# Reshaping a nanobody against 3-demethoxyubiquinol 3-hydroxylase

A glutamate on a helix of 3-demethoxyubiquinol 3-hydroxylase, from Alphaproteobacteria, sits amid the aromatic rings and hydrogen bonds of a 125-residue nanobody. All structures and binding outcomes here are computed rather than measured.

Target sequence: MDFKERTLNKERIEEIIRVDHAGEHGATAIYKGTLDILNLYGDEETKRIIKEMAEGEKKHVNEFNKLIKDRSIRPTALLPFWKITGYSLGALSAIYGKQAIMACTEAVEEVIDKHYSNQIEELEESGFEKDLLESIKEFHAEEVEHETIARQEGGEASPFISFFKDVVRFGCRGAIKISEKI

Starting nanobody: QVQLQESGGGLVQAGGSLRLSCTTSGFTSSLFSVSWFRQAPGEEREFVGAIFQASGRTYYADSVKGRFTISRDNAKNTFYLQMNSLKTEDTAVYYCAALGYSVYDYTLPEEYDYWGQGTQVTVSS

Backbone model:
Amino acid sequence: MDFKERTLNKERIEEIIRVDHAGEHGATAIYKGTLDILNLYGDEETKRIIKEMAEGEKKHVNEFNKLIKDRSIRPTALLPFWKITGYSLGALSAIYGKQAIMACTEAVEEVIDKHYSNQIEELEESGFEKDLLESIKEFHAEEVEHETIARQEGGEASPFISFFKDVVRFGCRGAIKISEKI
Amino acid sequence: QVQLQESGGGLVQAGGSLRLSCTTSGFTSSLFSVSWFRQAPGEEREFVGAIFQASGRTYYADSVKGRFTISRDNAKNTFYLQMNSLKTEDTAVYYCAALGYSVYDYTLPEEYDYWGQGTQVTVSS
Repeated sequence: MDFKERTLNKERIEEIIRVDHAGEHGATAIYKGTLDILNLYGDEETKRIIKEMAEGEKKHVNEFNKLIKDRSIRPTALLPFWKITGYSLGALSAIYGKQAIMACTEAVEEVIDKHYSNQIEELEESGFEKDLLESIKEFHAEEVEHETIARQEGGEASPFISFFKDVVRFGCRGAIKISEKI
Repeated sequence: QVQLQESGGGLVQAGGSLRLSCTTSGFTSSLFSVSWFRQAPGEEREFVGAIFQASGRTYYADSVKGRFTISRDNAKNTFYLQMNSLKTEDTAVYYCAALGYSVYDYTLPEEYDYWGQGTQVTVSS
């Protein structure tokens, strides 16, 4: 008897899609907040890097928007809150400069990396939802790339930057847990 | 068994062009990235550029930006380094290197476990 197959039902699949949809919208909002500040006075290389990451996130958002619509899944009730909070986080990090931008991105992508890894394991063990699994694997690989790039561009973290990353990680983990249910 | 094989090196006049190839085999899972490094005599290996497999995005060292282009052919498991507007300071042994997973700093040669044998590029004035 496969215990995992008994727990992977339609409701759980909807939770996966709902939280991933929220996460991709949140990430997009973070990049938008960052880019709006960088357009005012940011250096061109930092802006180019963030633009490229934001382009990747738009593709992910489009796929989860389609899944929400095609499967008639309710988006998280907190979606407007995550968009506003994400935008504010992105803009705030950009005001502090490149190190804060890259630290924010790295912290968010690290949480998403672990989150997608857990979902991939869950979906692989079930044997169901092969198309969803393929999409999540593709998106996970791109998020790991974003994490790696942000880490390289951010360099060694000061104690302040390390604390900032801890706060961002804590907030993102909480947001994910809440958005699965609500 | 993981293997990387470079080819395409040679002698070229300054201002000329050359395309290097790196054929990969033996990887049981998707590659994370493929990078090119070069080493002039008496120098340490220097990062040239990388391509990330999931996105296809490329990143380059400042010394080669605008002159070198990395591309791939996934059907052939082959990665290319197109070198244009070659200068005498580009003379080096060129290596491809691969990662199967993310690392802290993809520009550092010590992060890479898999390397090709290298191919000599000589740019004459």

That glutamate is the target's E145, met at the start by the binder's F32 in CDR1 and F52, A54 and S55 in CDR2. CDR3 lies against the target's T148, R151 and Q152, while framework residue K65 forms a salt bridge with the target's E45.

## Design 1: A54I

Q: With A54I, would the nanobody be predicted to hold the target more firmly?

A: No, about as firmly as before, so the start remains the best design so far. In CDR2, isoleucine keeps alanine's contact with the target's A141 and its backbone hydrogen bond to E145, while its packing shifts from E145 to E142. The extra bulk seems merely tolerated.

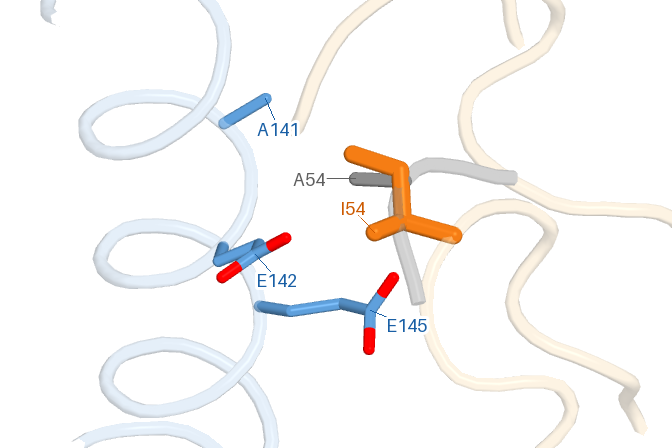
A54I beside the target's A141, E142 and E145, with the old side chain gray, the new one orange and target residues blue. In every panel, a dashed line is a polar contact in that particular model; the description keeps to bonds found in a majority of the models.

## Design 2: V103Y

Q: Does V103Y undermine what the starting design does well?

A: Yes, predicted binding weakens. This CDR3 valine only grazes the target's T148 and R151, and with tyrosine the nanobody cannot be placed reliably. The ring may be too large for the space.

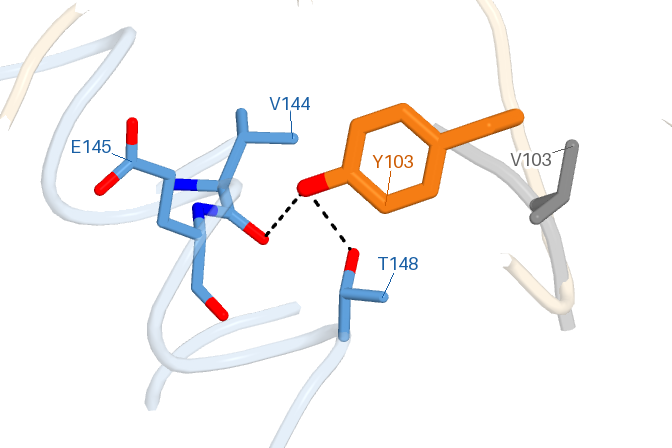
V103Y near the target's V144, E145 and T148.

## Design 3: S55H and D105L

Q: Is the variant with S55H and D105L expected to bind worse than the start?

A: Yes, worse. The binder's S55 hydrogen-bonds to the target's E145, and its D105 to the target's Q152, whereas the variant has no dependable pose. Disturbing either polar contact could be responsible.

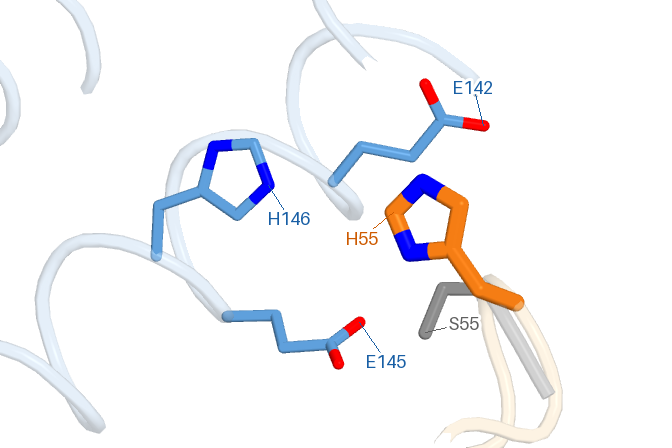
S55H near the target's E142, E145 and H146.

## Design 4: F52K and Y104H

Q: Would F52K with Y104H make a stronger or a weaker candidate?

A: Weaker, the prediction suggests. In the start, the binder's F52 rests on the target's E145 and I149, and its Y104 on the target's R151. The variant's placement is uncertain, perhaps because lysine and histidine replace those broad aromatic surfaces poorly.

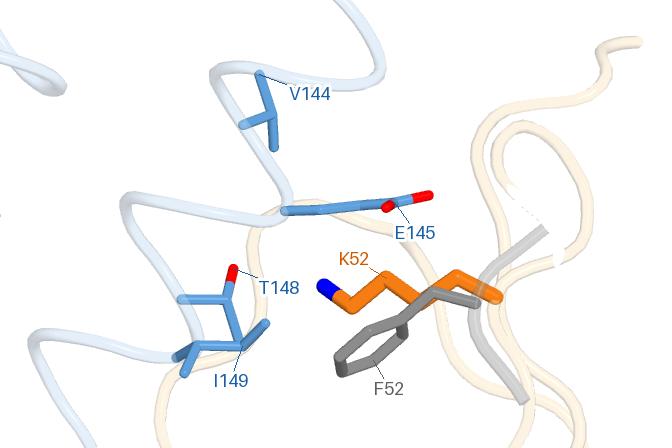
F52K, laid onto the earlier design's pose, with the target's V144, E145, T148 and I149.

## Design 5: S55I

Q: Would S55I give the nanobody a firmer modelled hold?

A: No, a looser one, and no trustworthy pose emerges. Isoleucine lacks the hydroxyl that serine offers the target's E145, so the likely cost is a lost hydrogen bond and a greasy group beside a charge.

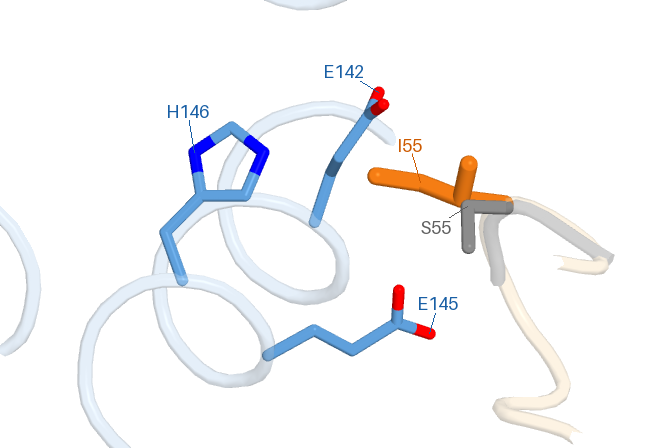
S55I, laid onto the earlier design's pose, with the target's E142, E145 and H146.

## Design 6: S102L

Q: Does S102L undercut the starting design's predicted binding?

A: Yes, it does, and the start stays in place. The small CDR3 serine sits at the fringe of the target's V144 and T148. Leucine may crowd that spot, though the modelled complex is too uncertain to show it.

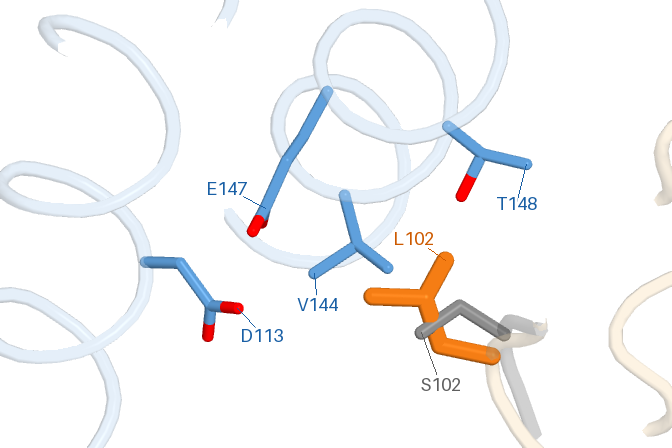
S102L, laid onto the earlier design's pose, with the target's D113, V144, E147 and T148.

## Design 7: R57M

Q: Is the R57M variant predicted to bind worse than the start?

A: No, far better, and it becomes the best design so far. In CDR2, arginine lies against the target's E52 and hydrogen-bonds to its backbone. Methionine gives up that bond but keeps the packing and extends it to the target's M53 and I149, a nonpolar patch that probably suits a flexible, uncharged side chain. Elsewhere, the binder's Q53 gains a backbone hydrogen bond to the target's E145, and its S102 a hydrogen bond to the target's T148.

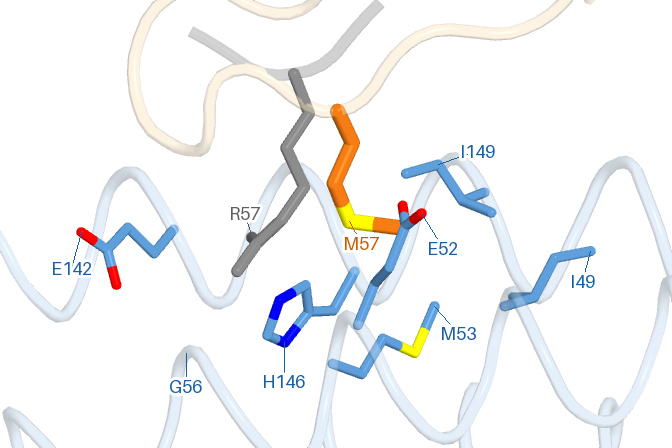
R57M among the target's I49, E52, M53, H146 and I149.

## Design 8: M57F and Y59D

Q: Would M57F with Y59D be a stronger or a weaker candidate than the R57M design?

A: Weaker, by prediction. Phenylalanine still meets the target's E52 and I149 but trades M53 for I49. The binder's Y59 had covered the target's I49 and I149, whereas aspartate puts a negative charge near the target's E45 and E153. Repulsion is a plausible cause, though the substitutions are not tested apart. A new contact between the binder's T107 and the target's Q152 does not appear to compensate.

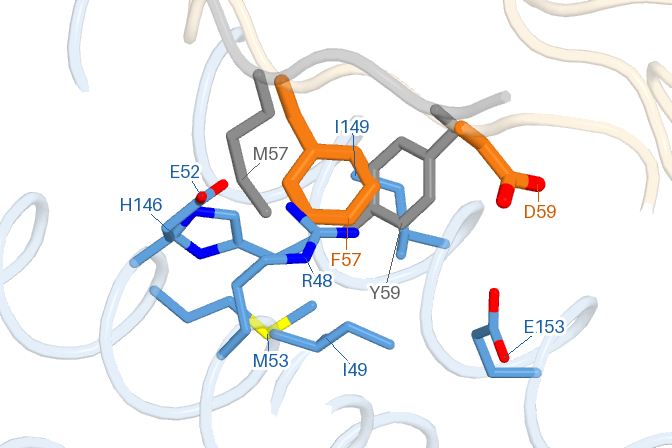
M57F and Y59D with the target's I49, E52, M53, I149 and E153.

## Design 9: F52Y

Q: With F52Y, would the nanobody be expected to grip more firmly?

A: No, far less firmly. Tyrosine sits against the target's E145 and I149 just as phenylalanine does, while the binder's F32 loses touch with the target's T148. The contacts do not explain so large a drop; the added hydroxyl may be costly to bury.

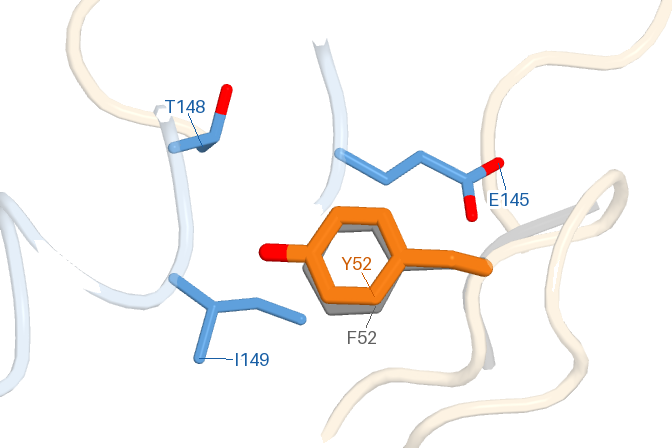
F52Y beside the target's E145, T148 and I149.

## Design 10: F52K and Q53D

Q: Do F52K and Q53D undermine the best design so far?

A: Yes, predicted binding falls steeply, and no reliable pose is found. Lysine removes the ring that lies on the target's E145 and I149. Aspartate adds a negative charge where the binder's Q53 backbone bonds to that same glutamate. Either change could contribute.

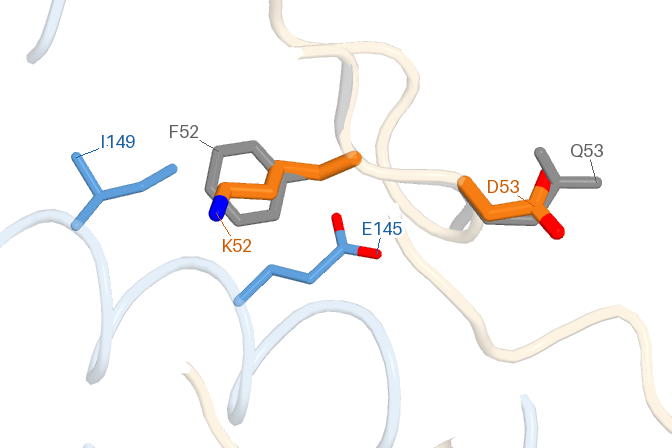
F52K and Q53D, laid onto the earlier design's pose, with the target's E145 and I149.

## Design 11: D105S

Q: Is the D105S variant worse at binding in the model?

A: No, it is comparable, and the R57M design stays. Like aspartate, serine hydrogen-bonds to the target's Q152, which suggests that this CDR3 position needs no charge. The bond from the binder's S102 to the target's T148 disappears at little apparent cost.

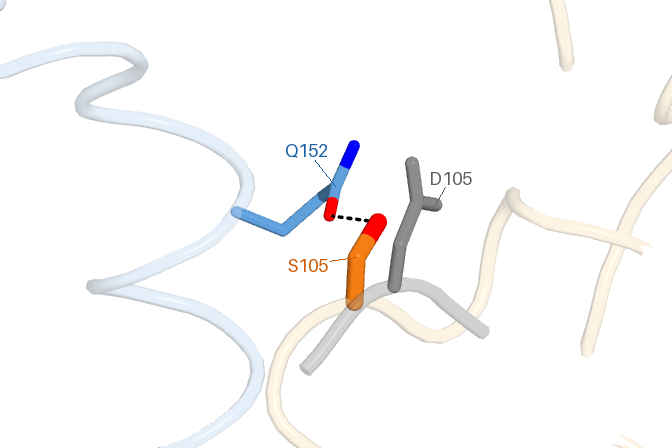
D105S beside the target's Q152.

## Design 12: A54H and M57H

Q: Would A54H with M57H strengthen or weaken the candidate?

A: Weaken it, the computation indicates. The binder's H54 keeps alanine's contact with the target's A141 and its backbone bond to E145, adding a side-chain bond to E145 but leaving E142. Its H57 touches the same target residues as methionine, and its T107 gains contact with the target's Q152. These contacts offer no clear explanation, though histidine may be too polar for the patch around the target's M53 and I149.

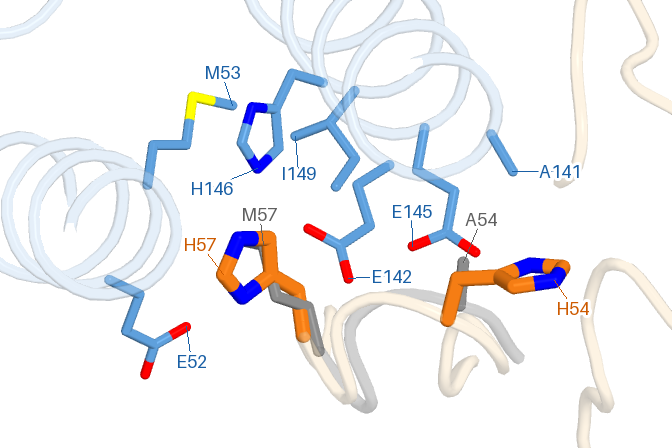
M57H and A54H with the target's E52, M53, A141, E142, E145 and I149.

## Design 13: F32R and S55T

Q: Would F32R and S55T together give a firmer predicted hold?

A: Yes, and both join R57M in the best design so far. Threonine preserves serine's hydrogen bonds to the target's E145 and adds packing against E142 and E145, plausibly through its extra methyl group. In CDR1, phenylalanine had covered the target's V144, E145 and T148, whereas arginine only brushes E145.

Neighbouring contacts shift too. The binder's F52 reaches the target's T148 as its S102 loses the bond there, and its Y59 meets the target's Q152 as its Y106 lets go of it. Framework K65 comes near the like-charged K98 of the target. Neither substitution can be credited alone.

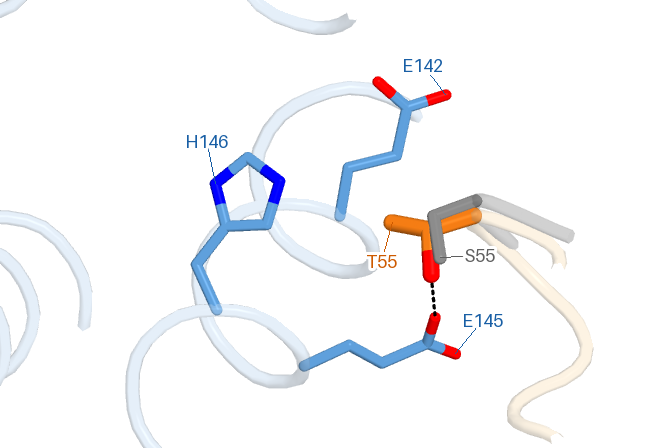
S55T beside the target's E142, E145 and H146.

## Design 14: Y106I

Q: Does Y106I undermine what the best design so far does well?

A: No, it improves predicted binding and is carried forward. The CDR3 tyrosine leans on the target's T148, while isoleucine settles against Q152, and the binder's D105 loses its hydrogen bond to that glutamine. A compact, branched side chain may fit this part of the helix better, though the contacts leave the reason open.

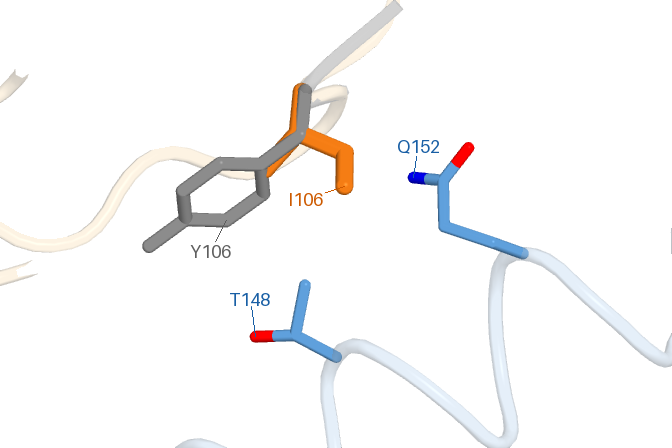
Y106I with the target's T148 and Q152.

## Design 15: Y101E

Q: Is the Y101E variant expected to bind worse than the best design so far?

A: No, they are comparable, and tyrosine is retained. Neither side chain makes a lasting contact with the target, which probably explains why this CDR3 position accepts such different chemistry.

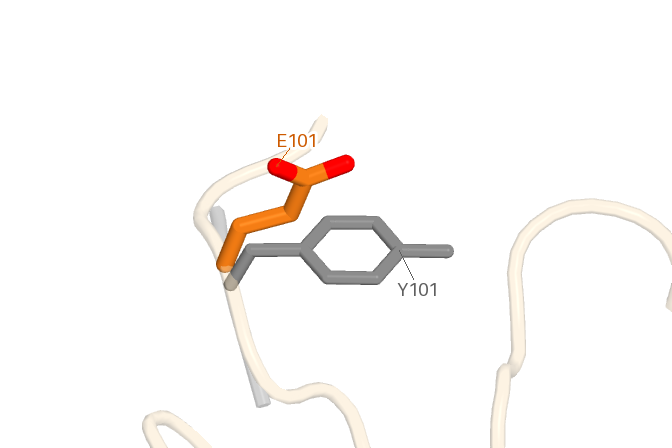
Y101E, with no target residue close enough to be drawn.

## Design 16: F52Q and Y104D

Q: Would F52Q with Y104D be a stronger or a weaker candidate?

A: Far weaker, according to the prediction, and its pose is unresolved. The binder's F52 had spanned the target's E145, T148 and I149. Its Y104 had rested on the target's R151, with backbone hydrogen bonds to R151 and Q152. Losing both rings probably removes important packing, though their shares cannot be separated.

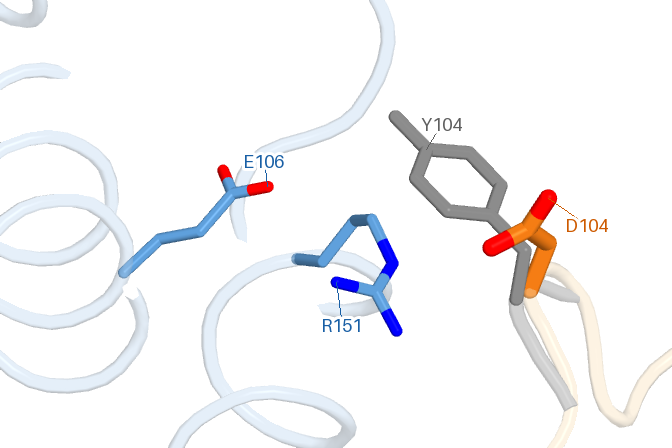
Y104D, laid onto the earlier design's pose, with the target's E106 and R151.

## The final design

The best design overall carries F32R, S55T, R57M and Y106I. It is predicted to bind far better than the start, with a confidently modelled interface.

Final sequence: QVQLQESGGGLVQAGGSLRLSCTTSGFTSSLRSVSWFRQAPGEEREFVGAIFQATGMTYYADSVKGRFTISRDNAKNTFYLQMNSLKTEDTAVYYCAALGYSVYDITLPEEYDYWGQGTQVTVSS

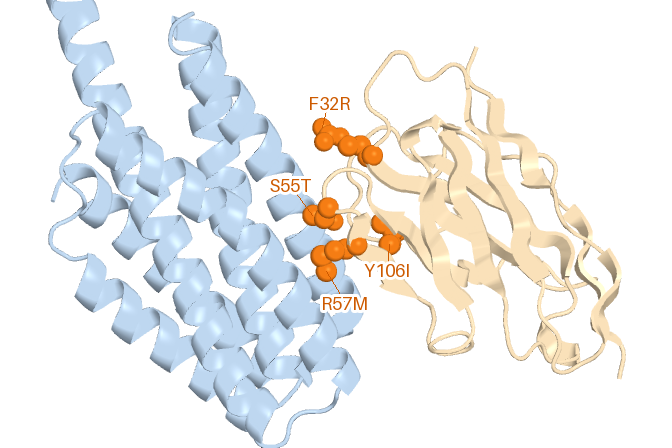
The whole final complex, with the target pale blue, the binder pale orange and the side chains that differ from the start as orange spheres.

## What this target wants from a binder

The predictions favor an interface built around the binder's CDR2. They prefer phenylalanine at 52, against the target's E145, T148 and I149, and methionine at 57, against the target's E52, M53 and I149. Binder position 55 does best with a small hydroxyl side chain bonded to the target's E145, while 54 reaches that glutamate through its backbone and accepts alanine or isoleucine.

Around this core, the favored binder keeps Y104 on the target's R151 and places Y59 and I106 against the target's Q152. Its K65 forms salt bridges with the target's E45 and E153. Binder positions 101 and 105 appear more forgiving.

The predictions argue against tyrosine at binder position 52, isoleucine at 55, and bulky replacements at 102 or 103. Less certainly, because these appear only in paired substitutions, they disfavor lysine or glutamine at 52, histidine at 55, rings at 57, replacing Y104, and aspartate at 53 or 59 near the target's glutamates.